# Replacements in a minibinder against a Campylobacterales glyoxalase-family protein

## Target and starting design

The target was a glyoxalase/fosfomycin resistance/dioxygenase domain-containing protein from Campylobacterales, or possibly one domain of it. Its site comprised a largely hydrophobic surface formed by strands, an adjoining loop and part of a helix.

Target sequence: MKAITLNLAVKDIKETIKYYKENFDFEVQMLVDESKTIFDTQIKEELNYVWAMIHKDNVSLMLQSIESLKEDVGEFFQNLGASLTMYIEVENVDELYLKIKDKVTIYKEIETTWYGQKEFYIKDINGYILGFTSKNS

Starting sequence of the 66-residue helical minibinder: SKEELFRQAAPMSAKEIRRLRDEADADGSEESRRREAQAYRSYMENARKFGLTDEEARELLRELLQ

A model of the two together, with the target as the first chain:
């Protein structure tokens, strides 16, 4: 077993890419258009996409349109989101929180746990829950 | 790497090429053949863009189409 990468079913590939870029500085690594014949590294506004790989530092996520994912794996879900959370270590959780708190849907406000860890949770535009934390220096 | 990214997405392209081949075999029209040929050319162009040699791209497609 060499790696794991989440593949998120999303309503709109372009909207999700823009959301993750604006809020979390994810960048596109690759896009596949709906004809599956155009592979690119930048969005073209005239195209519709079925799959993307996005990354930030050492973190990568795959995004796939709902229809395309159902074609590949079958209809295993009724609603977007999952019974899991993504827990993401960032350099400075306070700084990230201040940057995005007025731009995203906060699921749990930033707080310090009883053992001293700062964290907060958001719900993305597709219903996935992302938790953020940082190690204190 | 760019090569690893292409290898991640290549199965989608191979699946489409197979679909177009099946359509062209069933249909027999010149237009269906052109669509299949264009998909193959697009695959090769994408492979080059992401750093594969033509030999690597052909070998990968052969494996994916099995």
């Amino acid at each position: 077993m060499k790696a794991i990468t989440l593949n998120l079913a999303v309503k709109d590939i372009k909207e999700t890419i823009k959301y993750y870029k604006e809020n979390f500085d994810f960048e596109v690594q690759m896009l596949v258009d709906e004809s599956k014949t155009i592979f690119d590294t930048q969005i073209k506004e005239e195209l519709n996409y079925v799959w993307a790989m996005i990354h930030k530092d050492n973190v990568s996520l795959m995004l796939q349109s709902i229809e395309s994912l159902k074609e590949d794996v079958g209809e295993f879900f009724q609603n977007l989101g999952a019974s899991l959370t993504m827990y993401i270590e960032v350099e400075n959780v306070d700084e990230l929180y201040l940057k995005i708190k007025d731009k995203v849907t906060i699921y749990k406000e930033i707080e310090t746990t009883w053992y001293g860890q700062k964290e907060f949770y958001i719900k993305d535009i597709n219903g996935y829950i992302l938790g953020f934390t940082s190690k204190n220096s | 790497s760019k090569e690893e990214l292409f290898r991640q997405a290549a199965p989608m392209s191979a699946k489409e090429i197979r679909r177009l081949r099946d359509e062209a075999d069933a249909d027999g029209s010149e237009e269906s053949r052109r669509r299949e040929a264009q998909a193959y050319r697009s695959y090769m162009e994408n492979a080059r863009k992401f750093g594969l040699t033509d030999e690597e791209a052909r070998e990968l497609l052969r494996e994916l189409l099995q």

All structures and effects described here came from computational prediction, and none was measured.

In the starting design, binder helix 1 laid L5, Q8, A9 and M12 across target strand residues Q29, M30, V32, W51, M53 and M62, while its K15 formed a salt bridge with target D72. Binder helix 2 met the target loop through S42, N46, K49 and F50, and both helices contacted target F39 in that loop. Each mutant was made from, and compared with, the template, meaning the best design at that point. All replacements were in the binder.

## L5F/E16Y

The L5F/E16Y mutant was predicted to be a worse binder. In the template, these helix 1 residues lay against target Q29, M30 and M53 (L5) and target K36 (E16). The mutant could not be placed reliably on the target, so its contacts were unknown. One or both aromatic rings may have been too bulky, but their effects could not be separated.

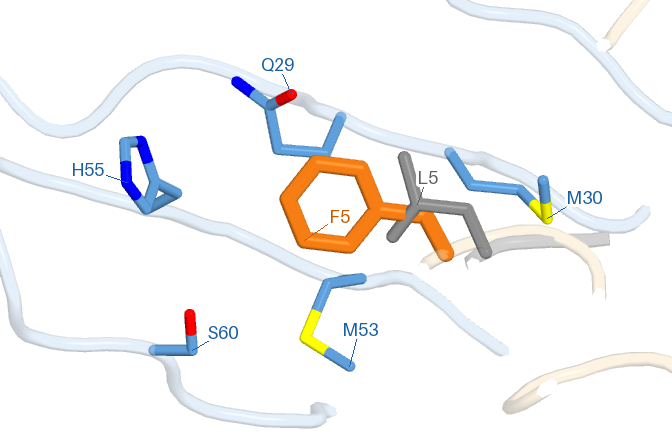
Close-up of L5F with target Q29, M30, M53, H55 and S60, showing the old side chain in gray, the new one in orange and target residues in blue. Throughout, dashed lines are the polar contacts of just the one model drawn; the text goes by what most predictions agree on, which may be fewer bonds.

## A9I/F50V

As far as predicted binding went, A9I/F50V was highly detrimental. Binder A9 in helix 1 had fitted against target F39 and W51, and F50 in helix 2 against target M30, F39 and T41. No dependable binding geometry emerged for the mutant. Isoleucine may have crowded a space suited to a methyl group, while valine may have left a gap where the ring had been.

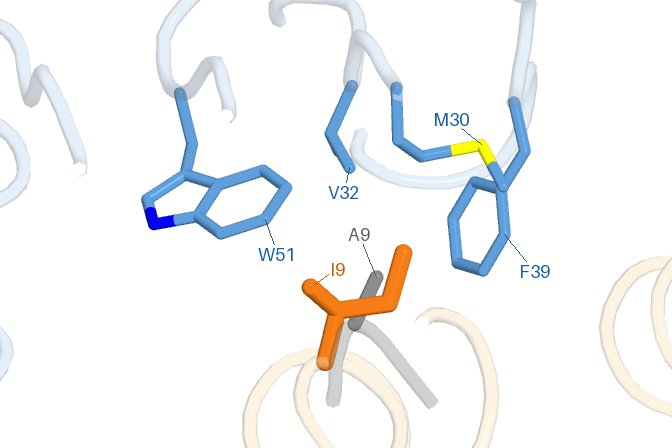
Close-up of A9I with target M30, V32, F39 and W51.

## K49R

With K49R engineered into helix 2, the binder was expected to be an essentially unchanged partner for the target. Arginine, also long and positively charged, kept the lysine's hydrogen bond to the backbone of target F39. Binder N46 lost its own bond to that backbone at no evident cost. The replacement was not retained.

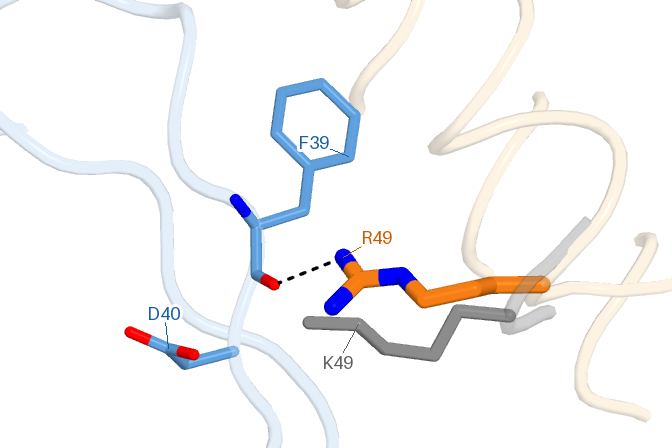
Close-up of K49R with target F39 and D40.

## S42N

Changing the binder by S42N had no net effect on modelled binding. Serine in helix 2 had rested against target T37, and asparagine added a hydrogen bond to that contact. Among other shifts, binder K49 gained a salt bridge with target D40 while K15 lost its bridge with target D72. The gains and losses may have cancelled, and the template stayed as it was.

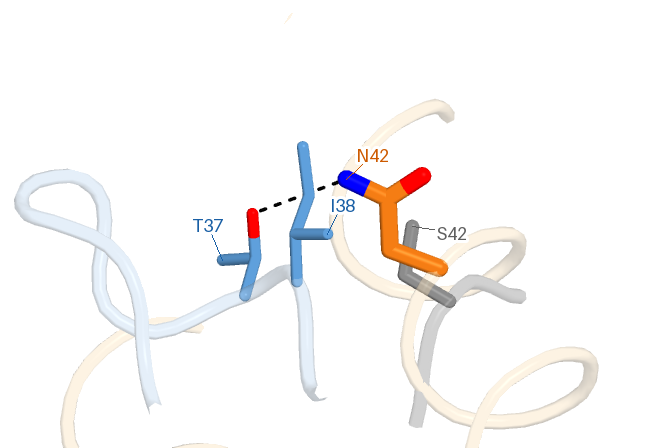
Close-up of S42N with target T37 and I38.

## K49N

As for K49N, the mutant was predicted to bind about as well as the template. The shorter asparagine made no stable target contact, and the hydrogen bonds from binder positions 49 and 46 to the backbone of target F39 both disappeared. These bonds therefore seemed to contribute little in this design. K49 was kept.

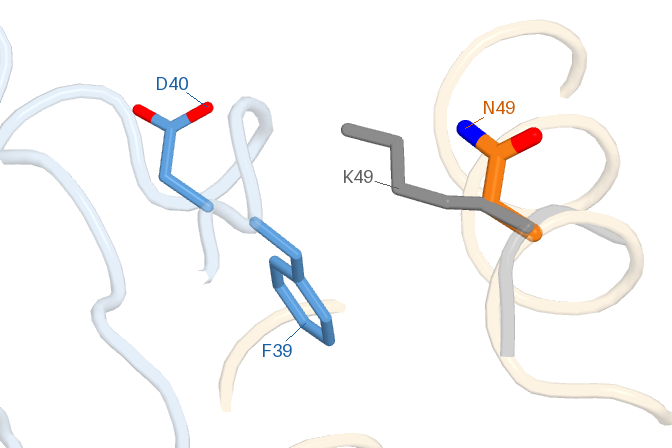
Close-up of K49N with target F39 and D40.

## M12F/E16K

The prediction marked M12F/E16K as a better binder. In helix 1, M12 had touched target V32 and W51, and phenylalanine kept both while extending to K36 and V50. Binder E16 had lain against target K36, whereas the new lysine hydrogen-bonded to the backbone of target S35. Target M30 also exchanged its contact with binder L5 for contacts with F6 and A9.

A broad, rigid ring plausibly covered the hydrophobic strand surface more fully than methionine, and lysine could donate a hydrogen bond where glutamate could not. This mutant alone did not show which mattered. Both replacements entered the template.

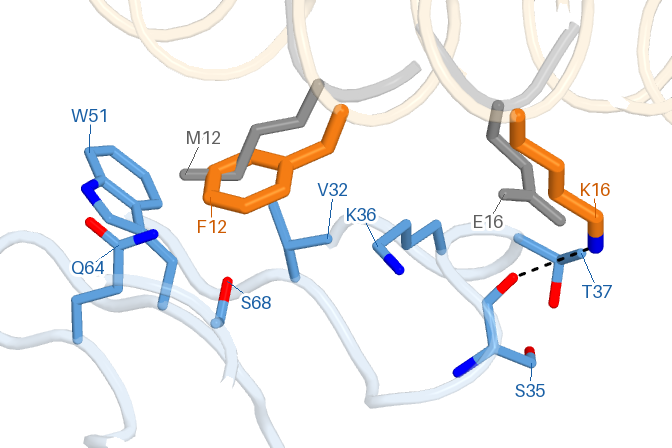
Close-up of M12F/E16K with target V32, S35, K36, T37, W51, Q64 and S68.

## P11K

For computed binding to the target, P11K was beneficial. Neither proline nor lysine at this helix 1 position contacted the target consistently. Nearby, binder L5 regained target M30, while F6 lost M30 and A9 lost target W51, shifts that did not clearly explain the gain. Proline lacks the backbone NH used in helical hydrogen bonding, so its removal may have steadied the helix beside F12. K11 was carried forward.

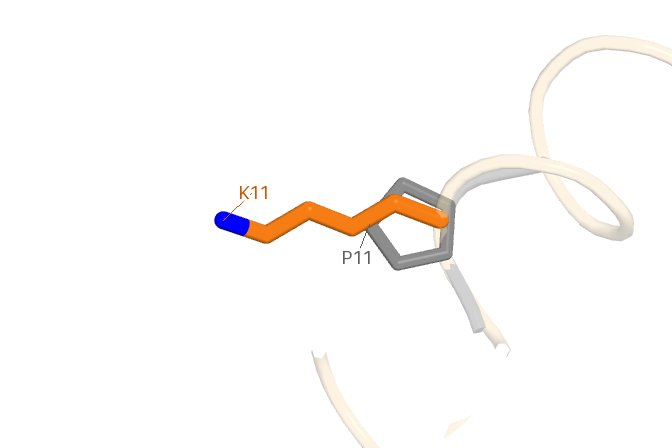
Close-up of P11K, with no target residue near enough to be drawn.

## L5I

Once L5I was introduced, the target was predicted to find the binder a tighter partner. Isoleucine met the same target residues as leucine, namely Q29, M30 and M53, and binder Q8, a turn further along helix 1, recovered contact with target M62. Isoleucine has the same size as leucine but branches closer to the backbone, which suggested a better match in shape to this methionine-rich patch. The mutant became the template.

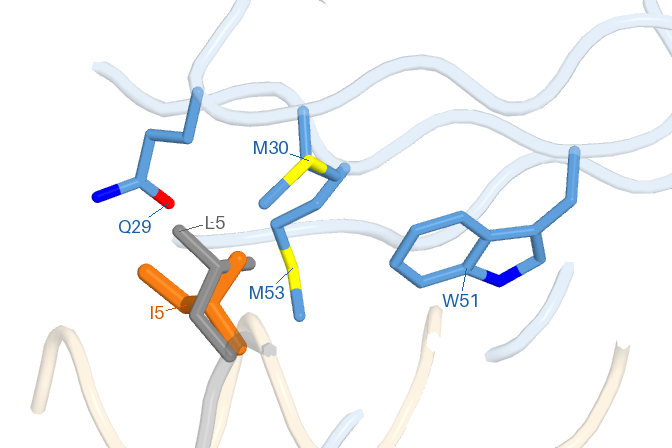
Close-up of L5I with target Q29, M30, W51 and M53.

## S29T

The binder was next changed by S29T, with no net effect on predicted binding. Position 29 lay in a binder loop, and neither serine nor threonine engaged the target. A neutral result was consistent with adding only a methyl group away from the interface. The replacement was not adopted.

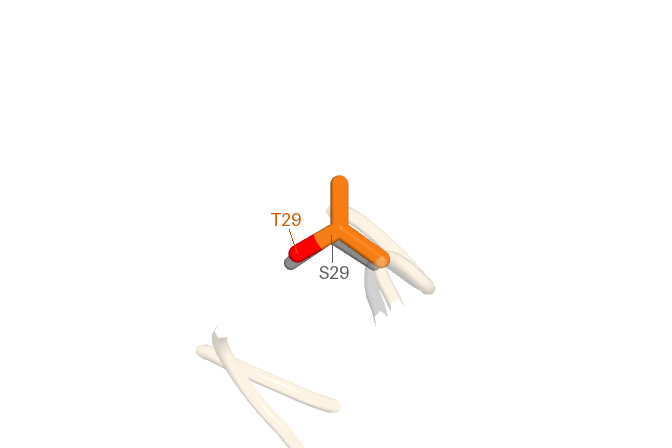
Close-up of S29T, with no target residue near enough to be drawn.

## F12M

With the reversion F12M, the binder ended up with much worse predicted binding. In the current template, F12 contacted target V32, K36, V50, W51 and Q64, and methionine kept all but Q64. Binder K16 also lost contact with target K36, and a new hydrogen bond from binder S13 to the K36 backbone did not compensate.

Because K16 remained, this mutant isolated the value of phenylalanine at position 12. Reaching nearly the same neighbours was not sufficient, probably because a flexible chain filled the space less well than a flat ring.

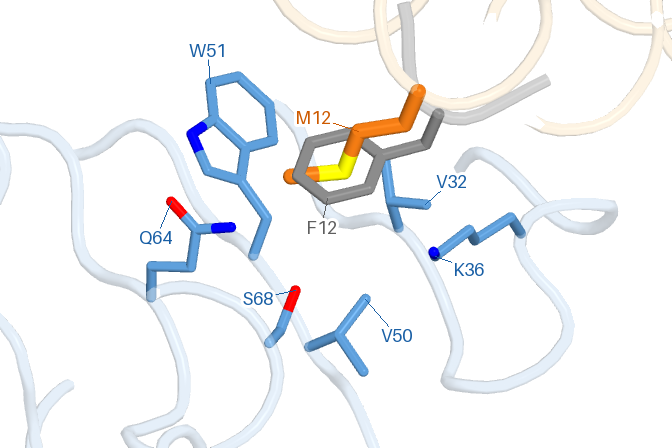
Close-up of F12M with target V32, K36, V50, W51, Q64 and S68.

## F50L

F50L gave what was computed to be a worse binder. In the template, this helix 2 phenylalanine spanned target M30, F39, D40 and T41, whereas leucine reached only M30 and F39. A new contact between binder N46 and target I38 did not make up the loss. Hydrophobic character alone appeared inadequate without the ring's reach along the loop, and F50 was kept.

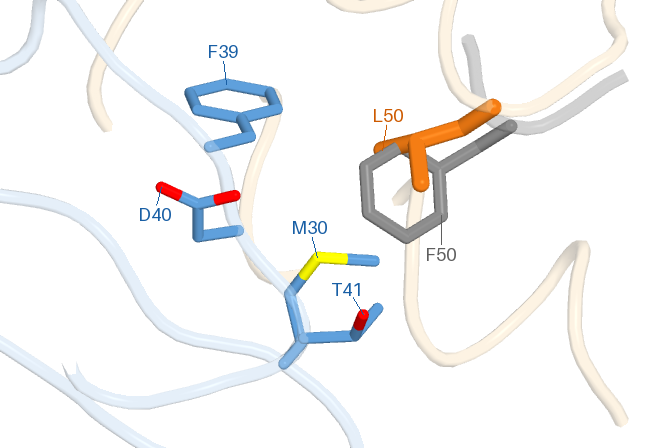
Close-up of F50L with target M30, F39, D40 and T41.

## S13G/F50L

In terms of expected binding, S13G/F50L was strongly detrimental. Glycine in helix 1, like the serine before it, only grazed target K36 and F39. L50 now retained just target M30. Binder K16 lost its hydrogen bond to the backbone of target S35, and K49 lost both its bond to the target F39 backbone and its salt bridge with target D40.

The decline exceeded that of F50L alone, which implicated S13G in this background. Glycine may have loosened helix 1 and disturbed the surrounding contacts.

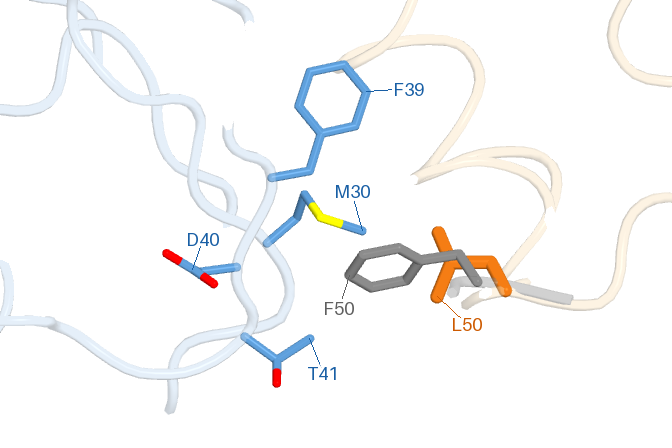
Close-up of F50L in the S13G/F50L mutant, with target M30, F39, D40 and T41.

## F50V

Engineering F50V into the template gave the target a looser partner in the prediction. Valine only brushed target M30 and no longer reached F39, D40 or T41, and the salt bridge between binder K49 and target D40 was lost. As with leucine, a smaller aliphatic side chain seemed unable to span the strand and the loop.

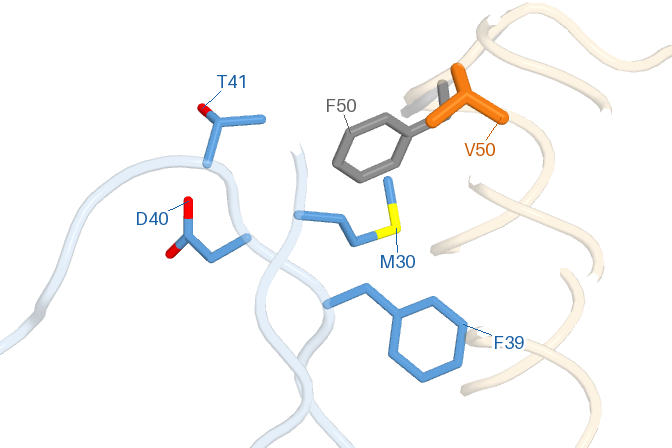
Close-up of F50V with target M30, F39, D40 and T41.

## S13G/I17V

Changing helix 1 by S13G/I17V impaired modelled binding. Position 13 stayed in marginal contact with target K36 and F39, and position 17 had no lasting target contact before or after. Further along the helix, binder I5 lost target M53. Glycine and valine both have lower helix propensity than the residues they replaced, so a less stable helix was a possible cause, although neither was tested alone.

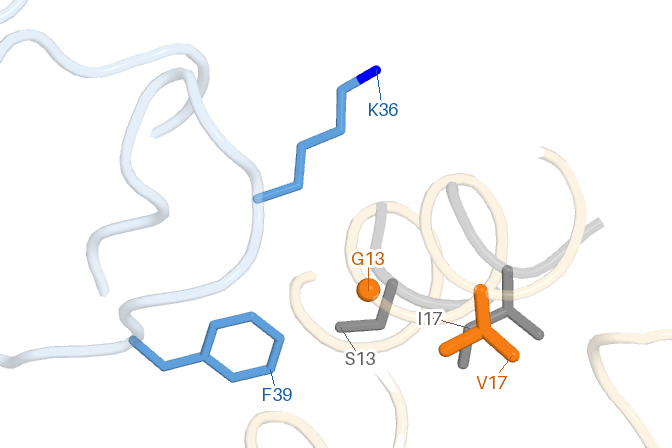
Close-up of S13G/I17V with target K36 and F39.

## F6I/K15R

As for F6I/K15R, the mutant was predicted to bind far worse. In helix 1, isoleucine still touched target F39 as F6 had, and arginine preserved the salt bridge with target D72 while also lying against it. Elsewhere, binder N46 gained contact with target I38, and binder R19 came close to the similarly charged target K36. That repulsion, or the loss of aromatic pairing with F39, may have contributed, but the contacts did not clearly account for so large a decline or single out either replacement.

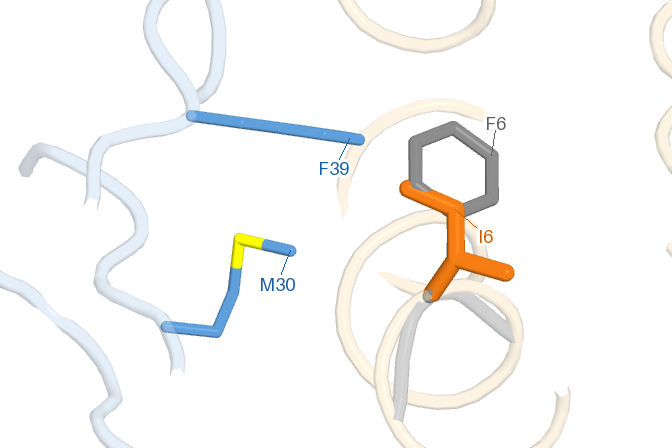
Close-up of F6I with target M30 and F39.

## E36V

As far as computed binding was concerned, E36V was neutral. This helix 2 position made no persistent target contact as either glutamate or valine, so exchanging a charge for a hydrophobic group apparently mattered little to the interface. The template was unchanged.

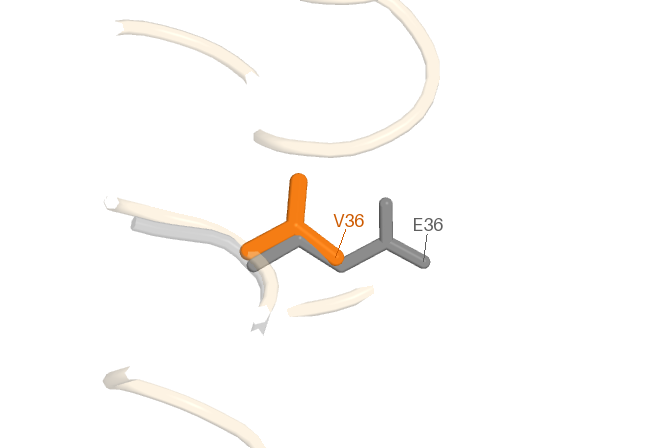
Close-up of E36V, with no target residue near enough to be drawn.

## E63R

With E63R built in, the binder was expected to be a looser partner. Position 63 lay in helix 3, where neither side chain engaged the target. At the interface, binder K2, I5 and K16 gained contacts with target T41, W51 and T37, respectively, while Q8 lost target W51 and A9 lost target M30. The charge reversal may have acted indirectly through the binder's fold or overall charge, but the contacts gave no direct explanation.

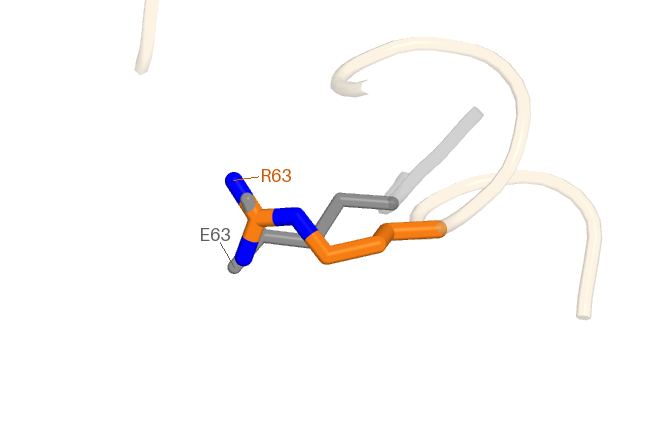
Close-up of E63R, with no target residue near enough to be drawn.

## S42A

The replacement S42A produced no net change in predicted binding. Alanine in helix 2 sat against target T37 just as serine had. Together with S42N, this suggested that the position needed neither a hydroxyl group nor a side-chain hydrogen bond. S42 remained in the template.

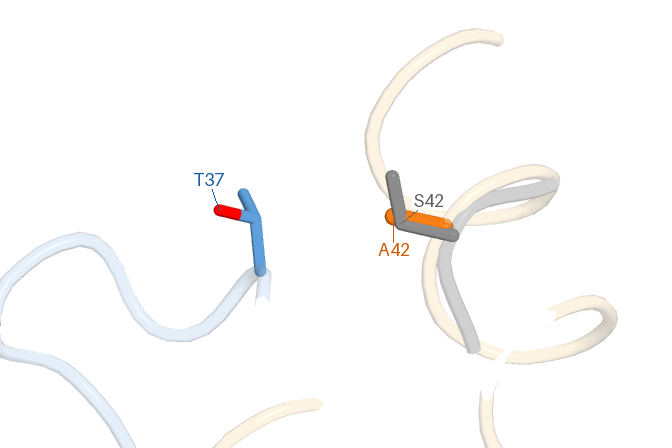
Close-up of S42A with target T37.

## S29T/S42A

With S29T/S42A, the binder was modelled as binding about as well as before. Loop position 29 stayed out of contact, and position 42 still met target T37. The individually neutral replacements thus showed no benefit in combination, and neither was adopted.

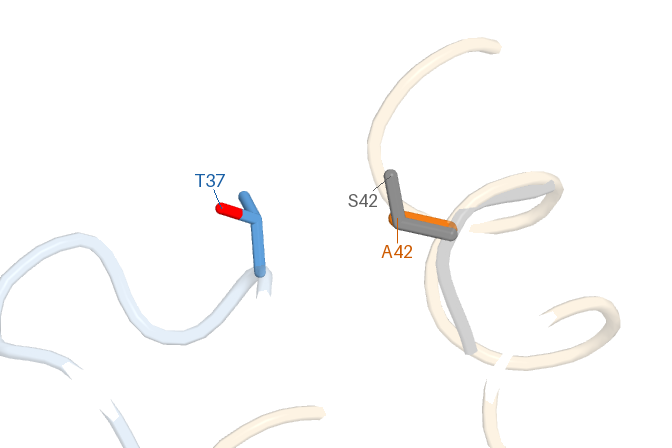
Close-up of S42A in the S29T/S42A mutant, with target T37.

## Final design: L5I/P11K/M12F/E16K

The best design overall carried L5I/P11K/M12F/E16K. It was predicted to bind far better than the starting design, and its interface was modelled with confidence.

Final sequence: SKEEIFRQAAKFSAKKIRRLRDEADADGSEESRRREAQAYRSYMENARKFGLTDEEARELLRELLQ

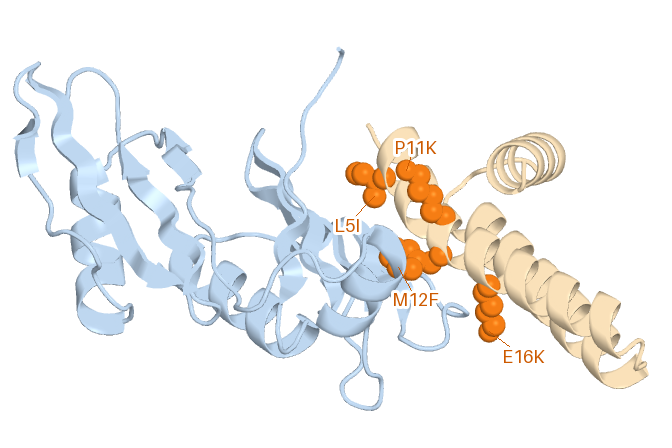
The whole final complex, with the target in pale blue, the binder in pale orange and side chains that differ from the start as orange spheres.

## What the target wanted from a binder

The predictions favored closely fitted hydrophobic side chains over the target's strands and around its F39 loop. The clearest preferences were phenylalanine at binder position 12, against target V32, K36, V50, W51 and Q64; phenylalanine at 50, spanning target M30 and F39 to T41; and isoleucine at 5, against target Q29, M30 and M53. Lysine was preferred to proline at 11, possibly for the sake of the helix.

Binder F6, A9 and K15 were best left in place, although they were replaced only in double mutants. Q8, K16 and N46 added contacts whose individual value was not established. Position 42 tolerated serine, alanine or asparagine, and position 49 tolerated arginine or asparagine in the starting design.

The predictions disfavored methionine at 12, smaller aliphatic residues at 50, combinations containing glycine at 13, and charge reversal at 63. Overall, they rewarded side-chain shape and aromatic coverage more consistently than additional hydrogen bonds.